Nanobody mutations against a DUF739 family protein

The target is a DUF739 family protein from Clostridia: MDYIFDYSKLKGRTKEQGWTQEAIAERIGISSSAYSTKINNIYEFTQNEIIAIIDCLDIPINEIPAYFFTEKVQKTKQKERTMMNERN

The starting nanobody, numbered sequentially along its chain, is: QVQLQESGGGLVQAGGSLRLSCAASGGISGILLMGWFRQAPGKEREFVAASIWNIPRTYYADSVRGRFTISRDNAKNTVYLEMNSLKPEDTAVYYCAALVISSSPKGRKGLYWFWGQGTQVTVSS

Co-folded model of the target and the binder:
Amino acid sequence: MDYIFDYSKLKGRTKEQGWTQEAIAERIGISSSAYSTKINNIYEFTQNEIIAIIDCLDIPINEIPAYFFTEKVQKTKQKERTMMNERN
Amino acid sequence: QVQLQESGGGLVQAGGSLRLSCAASGGISGILLMGWFRQAPGKEREFVAASIWNIPRTYYADSVRGRFTISRDNAKNTVYLEMNSLKPEDTAVYYCAALVISSSPKGRKGLYWFWGQGTQVTVSS
């Protein structure tokens, strides 16, 4: 069912532009705890939340997928990636 | 699944204007943005302009900024591209595109581009 997304790029841009997580949550209209559940893959961001984040962080169009839909490497996929690097 | 229908292409003299339209229908929930790409013969498809869904944020490629204007009619789920000061270099097939939050049949959530059939714009010198 659920894919786990890597939000490192989102966290980085948030900090780079001077936002706390509390401040960005308030700007997009949700509680800090709700934001935390989404950034930690407990719940998914809604369409409107993604739009609000794109707007407030001025995310370039070509980078939008990377901020929200970068798949986090799972244990099995990490194992395969490590084996590929060792073969290189 | 979203379906996109372009219209408004044609032949125009350099310096002229055209207005493209693209209507979205079907699975329009999950659209993040709608916009336009173009592809000239022998070249890769390139971004032209986009409008973010439901907010007044737009993006333009540098080659068209100041000459092209994207707009949206929310009631009709339609985006427009007003092209002014057209140059022969603008000659291409213009594709309407939508970036949509969707799930694959295997449940993988992601962002997917959906494309119209394309409309030819030809700018003669």

All structures and binding outcomes here are computed predictions, and none comes from an experiment.

What happens when the binder's isoleucine 55 goes to methionine and lysine 109 to asparagine? Computed binding goes down. Ile55, in CDR2, rests against target Ile51 and Asp55, while Lys109, in CDR3, forms a salt bridge with target Glu44. The mutant has no reliable pose, and the two effects cannot be separated.

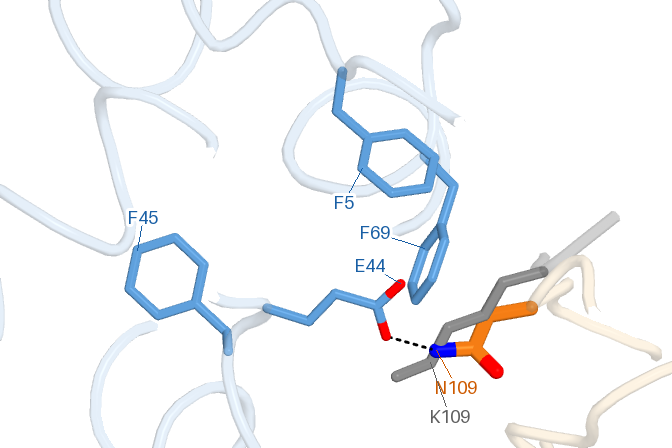
Lysine 109 to asparagine near target Phe5, Glu44 and Phe69, with the old side chain gray, the new one orange and target residues blue. The close-ups each come from a single predicted structure, whose polar contacts are dashed; the text goes by what most predictions agree on, which may be fewer bonds.

How does the binder respond to glycine 107 to leucine with glycine 110 to methionine, both in CDR3? The pair is predicted to diminish binding. The glycines only graze target Tyr3 and Phe69, respectively, and the mutant cannot be placed with confidence. Added bulk may crowd the loop or restrict its backbone.

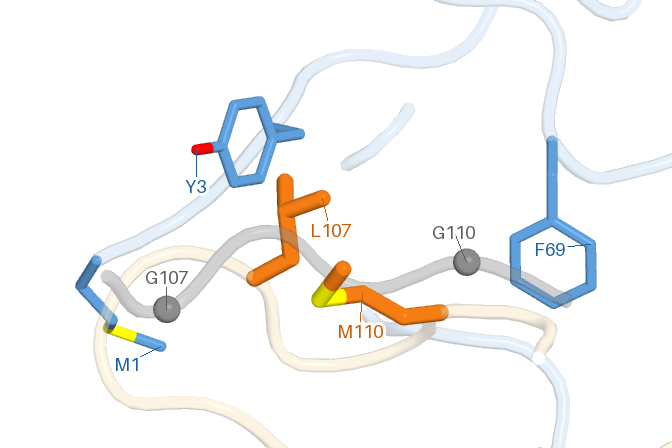
Glycine 107 to leucine and glycine 110 to methionine, overlaid on the baseline pose near target Tyr3 and Phe69.

What does lysine 109 to proline do alone? It is predicted to be neutral, so the starting design remains the baseline. Proline gives up the salt bridge to target Glu44 and lies against target Tyr3 and Phe5. Its nonpolar ring suits aromatic neighbors, which may offset the lost charge pair.

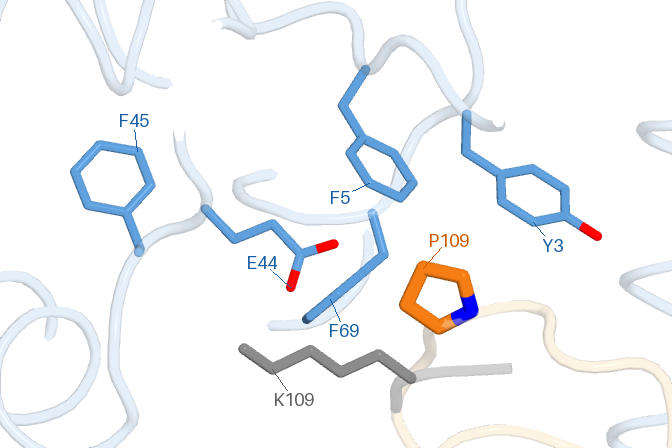
Lysine 109 to proline beside target Tyr3, Phe5 and Glu44.

What about isoleucine 55 to serine with lysine 109 to tyrosine? This design is a poorer predicted binder, with no dependable pose. Serine offers little to target Ile51, and tyrosine cannot form a salt bridge with target Glu44. Proline shows that bridge to be dispensable, which casts suspicion on position 55, though neither mutation is isolated.

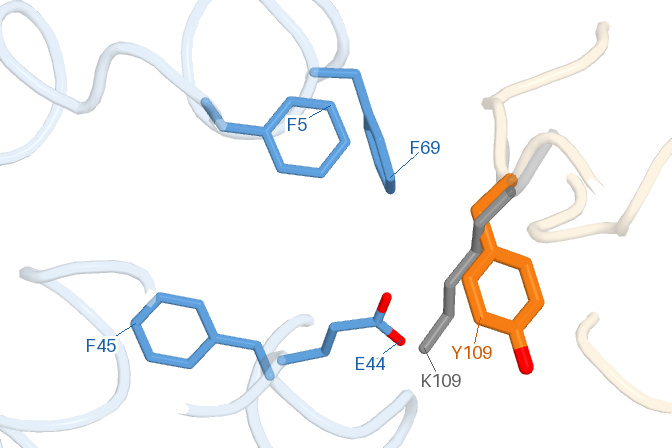
Lysine 109 to tyrosine near target Phe5, Glu44 and Phe69.

How does isoleucine 52 to valine, in CDR2, fare? It is predicted to boost binding and becomes the baseline. Valine still touches target Ile51, but the pose shifts. Binder Phe37 reaches target Asn62 and binder Tyr59 hydrogen-bonds to target Asp55, while binder Ile31, Leu32 and Ile55 each lose a contact. The shorter side chain may let the nanobody settle differently against the helix.

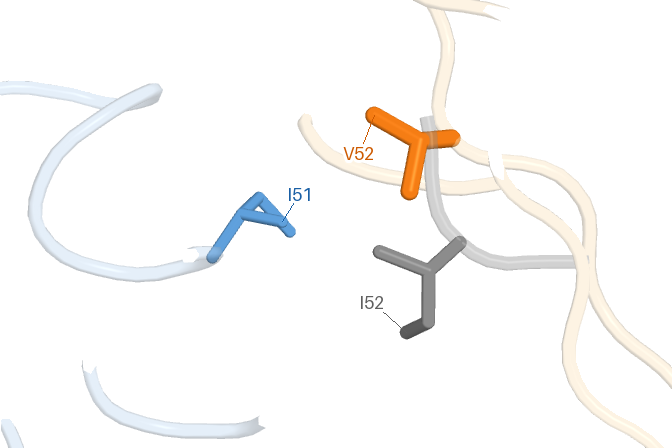
Isoleucine 52 to valine beside target Ile51.

What follows from leucine 32 to serine, in CDR1? Computed binding drops sharply, and no convincing pose remains. Leu32 lies against target Gln47 and Ile51. A small polar side chain probably cannot cover that surface, which suggests that this leucine is a hydrophobic anchor.

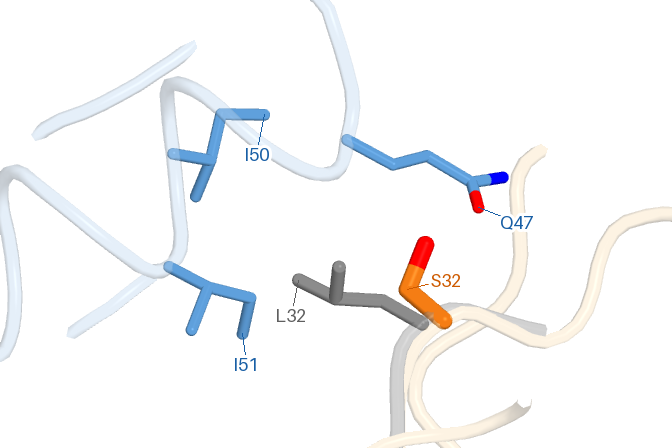
Leucine 32 to serine, overlaid on the baseline pose near target Gln47, Ile50 and Ile51.

And isoleucine 31 to leucine with leucine 32 to aspartate? The design is far less likely to bind, by the model, and its pose is uncertain. Ile31 only brushes target Gln47, whereas aspartate would put a charge against target Ile51. Given the serine result, position 32 is the likelier cause.

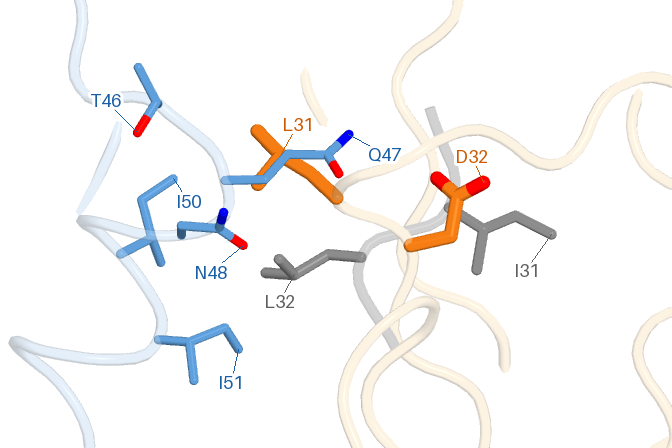
Isoleucine 31 to leucine and leucine 32 to aspartate, overlaid on the baseline pose near target Gln47 and Ile51.

What comes of combining leucine 32 to glutamine, lysine 109 to isoleucine and glycine 110 to tyrosine? The set is predicted to be strongly deleterious and yields no trustworthy pose. It makes the side chain beside target Ile51 polar, removes the charge facing target Glu44 and adds bulk near target Phe69. Losing Leu32 could be enough, but the others may contribute.

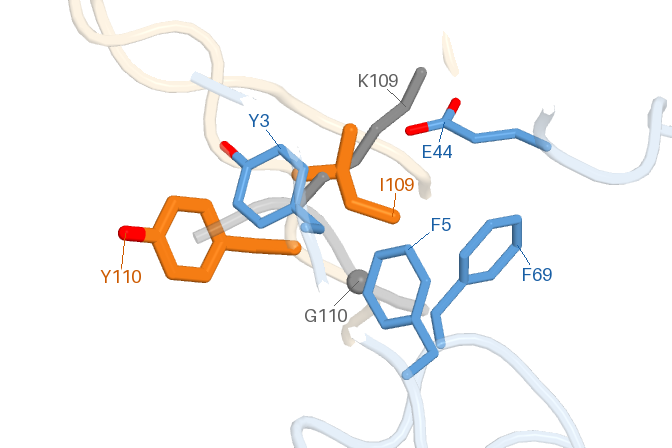
Lysine 109 to isoleucine and glycine 110 to tyrosine, overlaid on the baseline pose near target Tyr3, Glu44 and Phe69.

What does lysine 109 to proline do now that Val52 is present? Computed binding is about unchanged, and the baseline keeps its lysine. That lysine touches target Tyr3 and pairs with target Glu44, while proline keeps only Tyr3. Again the salt bridge appears expendable.

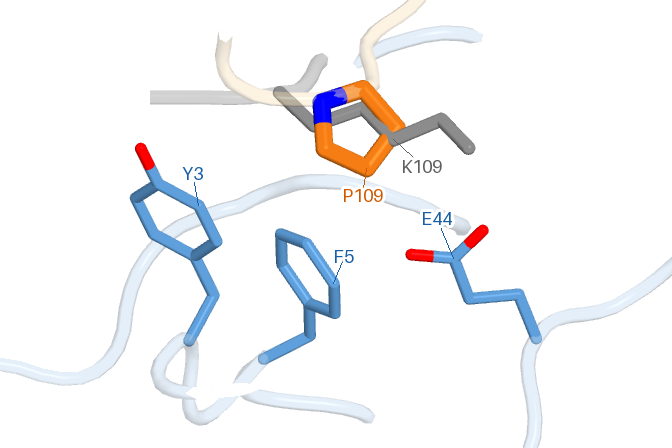
Lysine 109 to proline on the Val52 baseline, near target Tyr3, Phe5 and Glu44.

How do leucine 33 to threonine, in CDR1, and glycine 107 to aspartate act together? They are predicted to be neutral and are not kept. Threonine still meets target Ile61, but position 107 loses its backbone hydrogen bond to target Tyr3. The pose moves, restoring contacts of binder Ile31, Leu32 and Ile55 at the expense of others, so gains and losses may cancel.

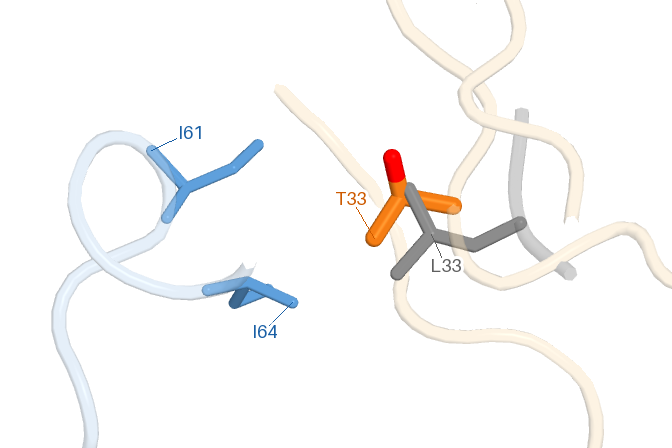
Leucine 33 to threonine beside target Ile61 and Ile64.

What is the effect of glycine 30 to lysine, arginine 57 to phenylalanine and glycine 107 to glutamine? The result is a much poorer predicted binder that finds no clear pose. In the baseline, Gly30 of CDR1 skims target Gln47, Arg57 of CDR2 forms a salt bridge with target Asp55, and Gly107 hydrogen-bonds to target Tyr3. Phenylalanine cannot pair with an acid, but the loss cannot be assigned to one mutation.

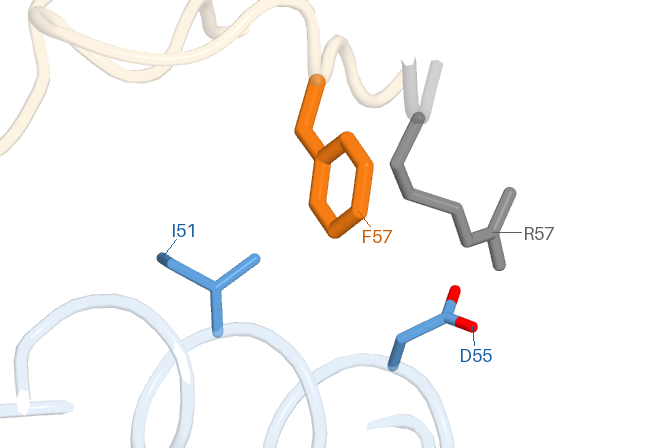
Arginine 57 to phenylalanine near target Ile51 and Asp55.

What about asparagine 54 to threonine, in CDR2? Computed binding holds steady, and the baseline stays. Both small polar residues make only glancing contact with target Gln47 and Asn48, so there seems little to gain or lose.

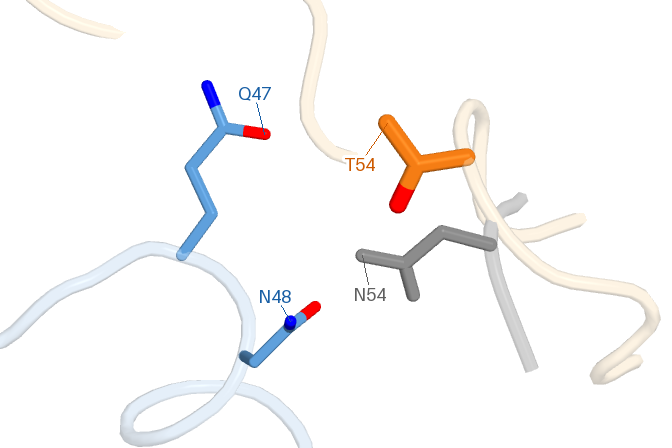
Asparagine 54 to threonine near target Gln47 and Asn48.

How does a design with leucine 33 to isoleucine, isoleucine 101 to leucine and glycine 107 to asparagine compare? Computed binding goes up, and all three mutations enter the baseline. Ile33 stays on target Ile61, while Asn107 loses the hydrogen bond to target Tyr3. Leu101, in CDR3, keeps target Gln47 and adds target Phe69, a natural partner for leucine. The pose also shifts, bringing binder Ile55 onto target Ile51 and Asp55, so no single mutation can be credited.

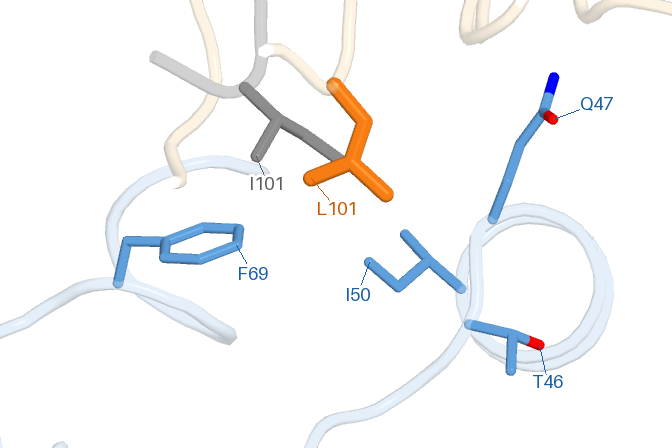
Isoleucine 101 to leucine near target Gln47, Ile50 and Phe69.

What does lysine 106 to serine, in CDR3, change? It is predicted to be neutral and is left out. Neither residue touches the target consistently, which probably explains the indifference, although binder Lys109 gains contact with target Glu44.

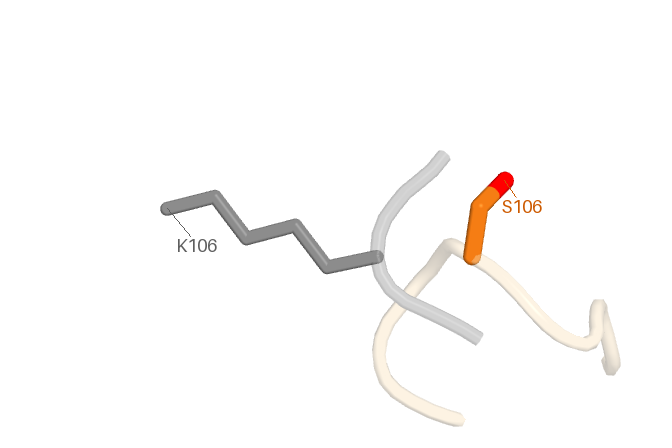
Lysine 106 to serine, with no target residue near enough to draw.

How does the binder take arginine 57 to leucine? This mutation is predicted to diminish binding. Arginine forms salt bridges with target Asp55 and Asp58 and hydrogen-bonds to the Asp55 backbone. Leucine merely leans on Asp55, so this acidic patch appears to prefer a positive partner.

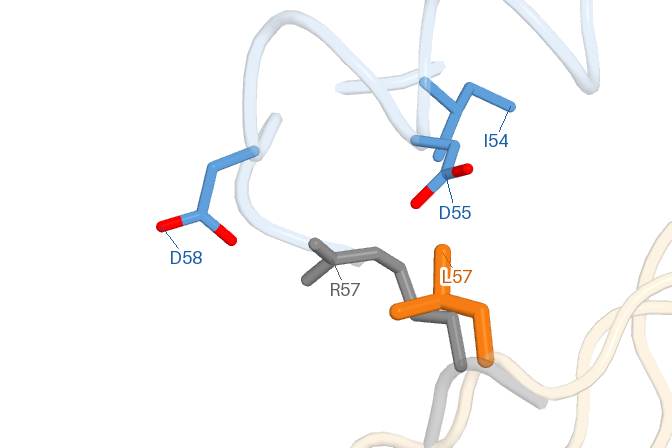
Arginine 57 to leucine beside target Asp55 and Asp58.

What happens on reverting asparagine 107 to glycine? The design is about as likely to bind, by the model, and Asn107 stays. Asparagine has no lasting contact, and glycine only grazes target Tyr3. The earlier triple mutant therefore probably owes its gain to position 33, position 101 or both.

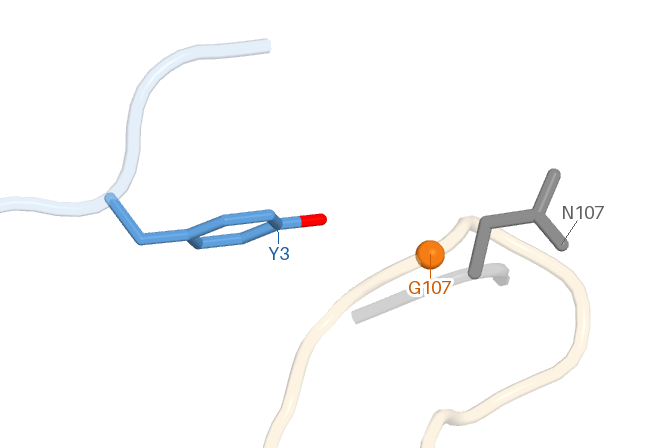
Asparagine 107 to glycine near target Tyr3.

What about isoleucine 33 to leucine with lysine 109 to proline? This is a better predicted binder and becomes the baseline. Leu33 reaches target Ile51 as well as Ile61. Where lysine hardly touches target Glu44 and Phe69, Pro109 sits against target Tyr3 and Thr70, with a backbone hydrogen bond to Thr70. The pose shifts, and the backbone bond to target Gln47 passes from binder Ile31 to Gly30. Proline alone is neutral on earlier baselines, so the gain may depend on the combination.

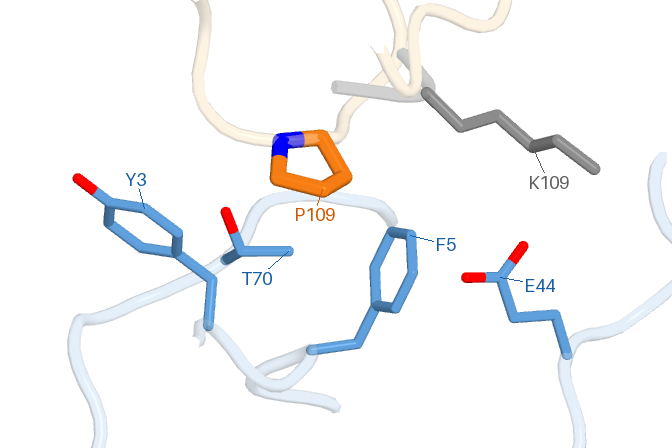
Lysine 109 to proline near target Tyr3, Glu44 and Thr70.

What does glycine 30 to leucine do? It is predicted to diminish binding greatly. Glycine's backbone hydrogen bond to target Gln47 disappears, and leucine makes no stable contact in its place. Across the interface, CDR3 gains some packing but loses hydrogen bonds to target Thr70 and Phe68. Glycine may permit a backbone shape that larger residues disfavor, which also fits the design containing Lys30.

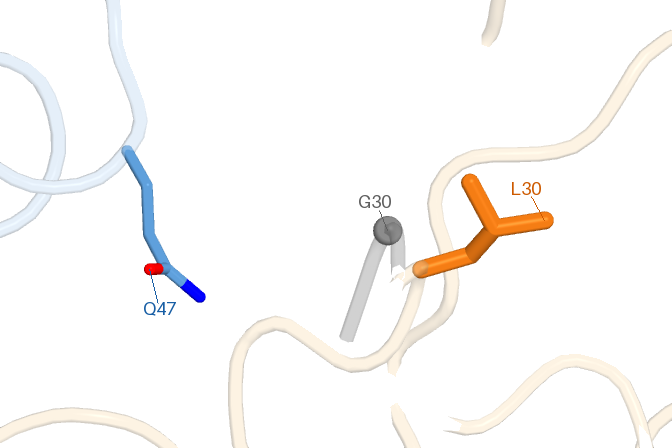
Glycine 30 to leucine near target Gln47.

How does arginine 57 to tyrosine fare? Computed binding falls steeply. Tyrosine touches and hydrogen-bonds to target Asp58, but the salt bridge to target Asp55 is gone. The pose shifts, taking binder Tyr59 off Asp55 and binder Phe37 off target Asn62. As with leucine, an uncharged residue seems unable to replace arginine.

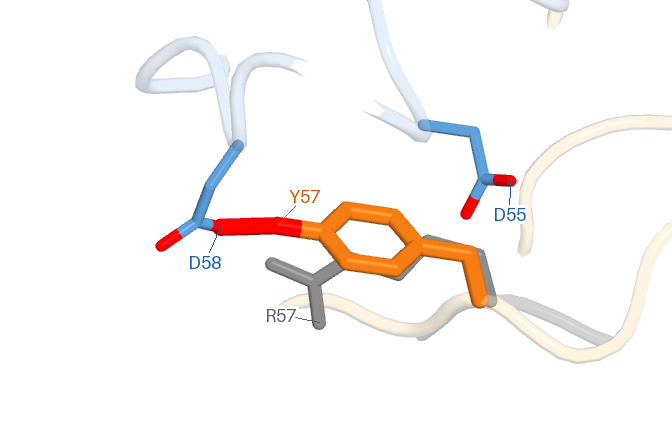
Arginine 57 to tyrosine near target Asp55 and Asp58, with the baseline overlaid on the new pose.

The best design carries isoleucine 52 to valine, isoleucine 101 to leucine, glycine 107 to asparagine and lysine 109 to proline, with position 33 back at leucine. It is a far better predicted binder than the start, and its interface is modelled with confidence: QVQLQESGGGLVQAGGSLRLSCAASGGISGILLMGWFRQAPGKEREFVAASVWNIPRTYYADSVRGRFTISRDNAKNTVYLEMNSLKPEDTAVYYCAALVLSSSPKNRPGLYWFWGQGTQVTVSS

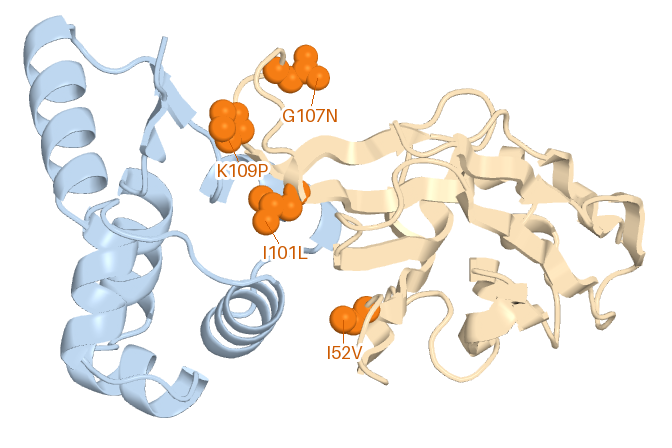
The whole complex, with the target pale blue, the binder pale orange and side chains that differ from the start as orange spheres.

The predictions favor nonpolar cover for the target's helices. Binder Leu32, Leu33 and the compact Val52 gather on target Ile51, while binder Phe47, Leu99 and Trp113 share target Ile61, Ile64 and Pro65. Beside this patch, target Asp55 is best met by a positive charge from binder Arg57, with a hydrogen bond from binder Tyr59. Target Gln47 takes hydrogen bonds from binder Asn54 and the backbone of binder Gly30.

CDR3 holds target Tyr3, Phe68 and Thr70 through packing and hydrogen bonds from binder Arg108, Pro109 and Leu111, and needs no salt bridge to target Glu44. Binder positions 54, 106 and 107 tolerate the small substitutions tried there. The predictions argue most clearly against a polar residue at binder position 32, an uncharged one at 57 and a bulky one at 30. Replacing binder Ile55 or Gly110 also looks risky, though neither is tested alone.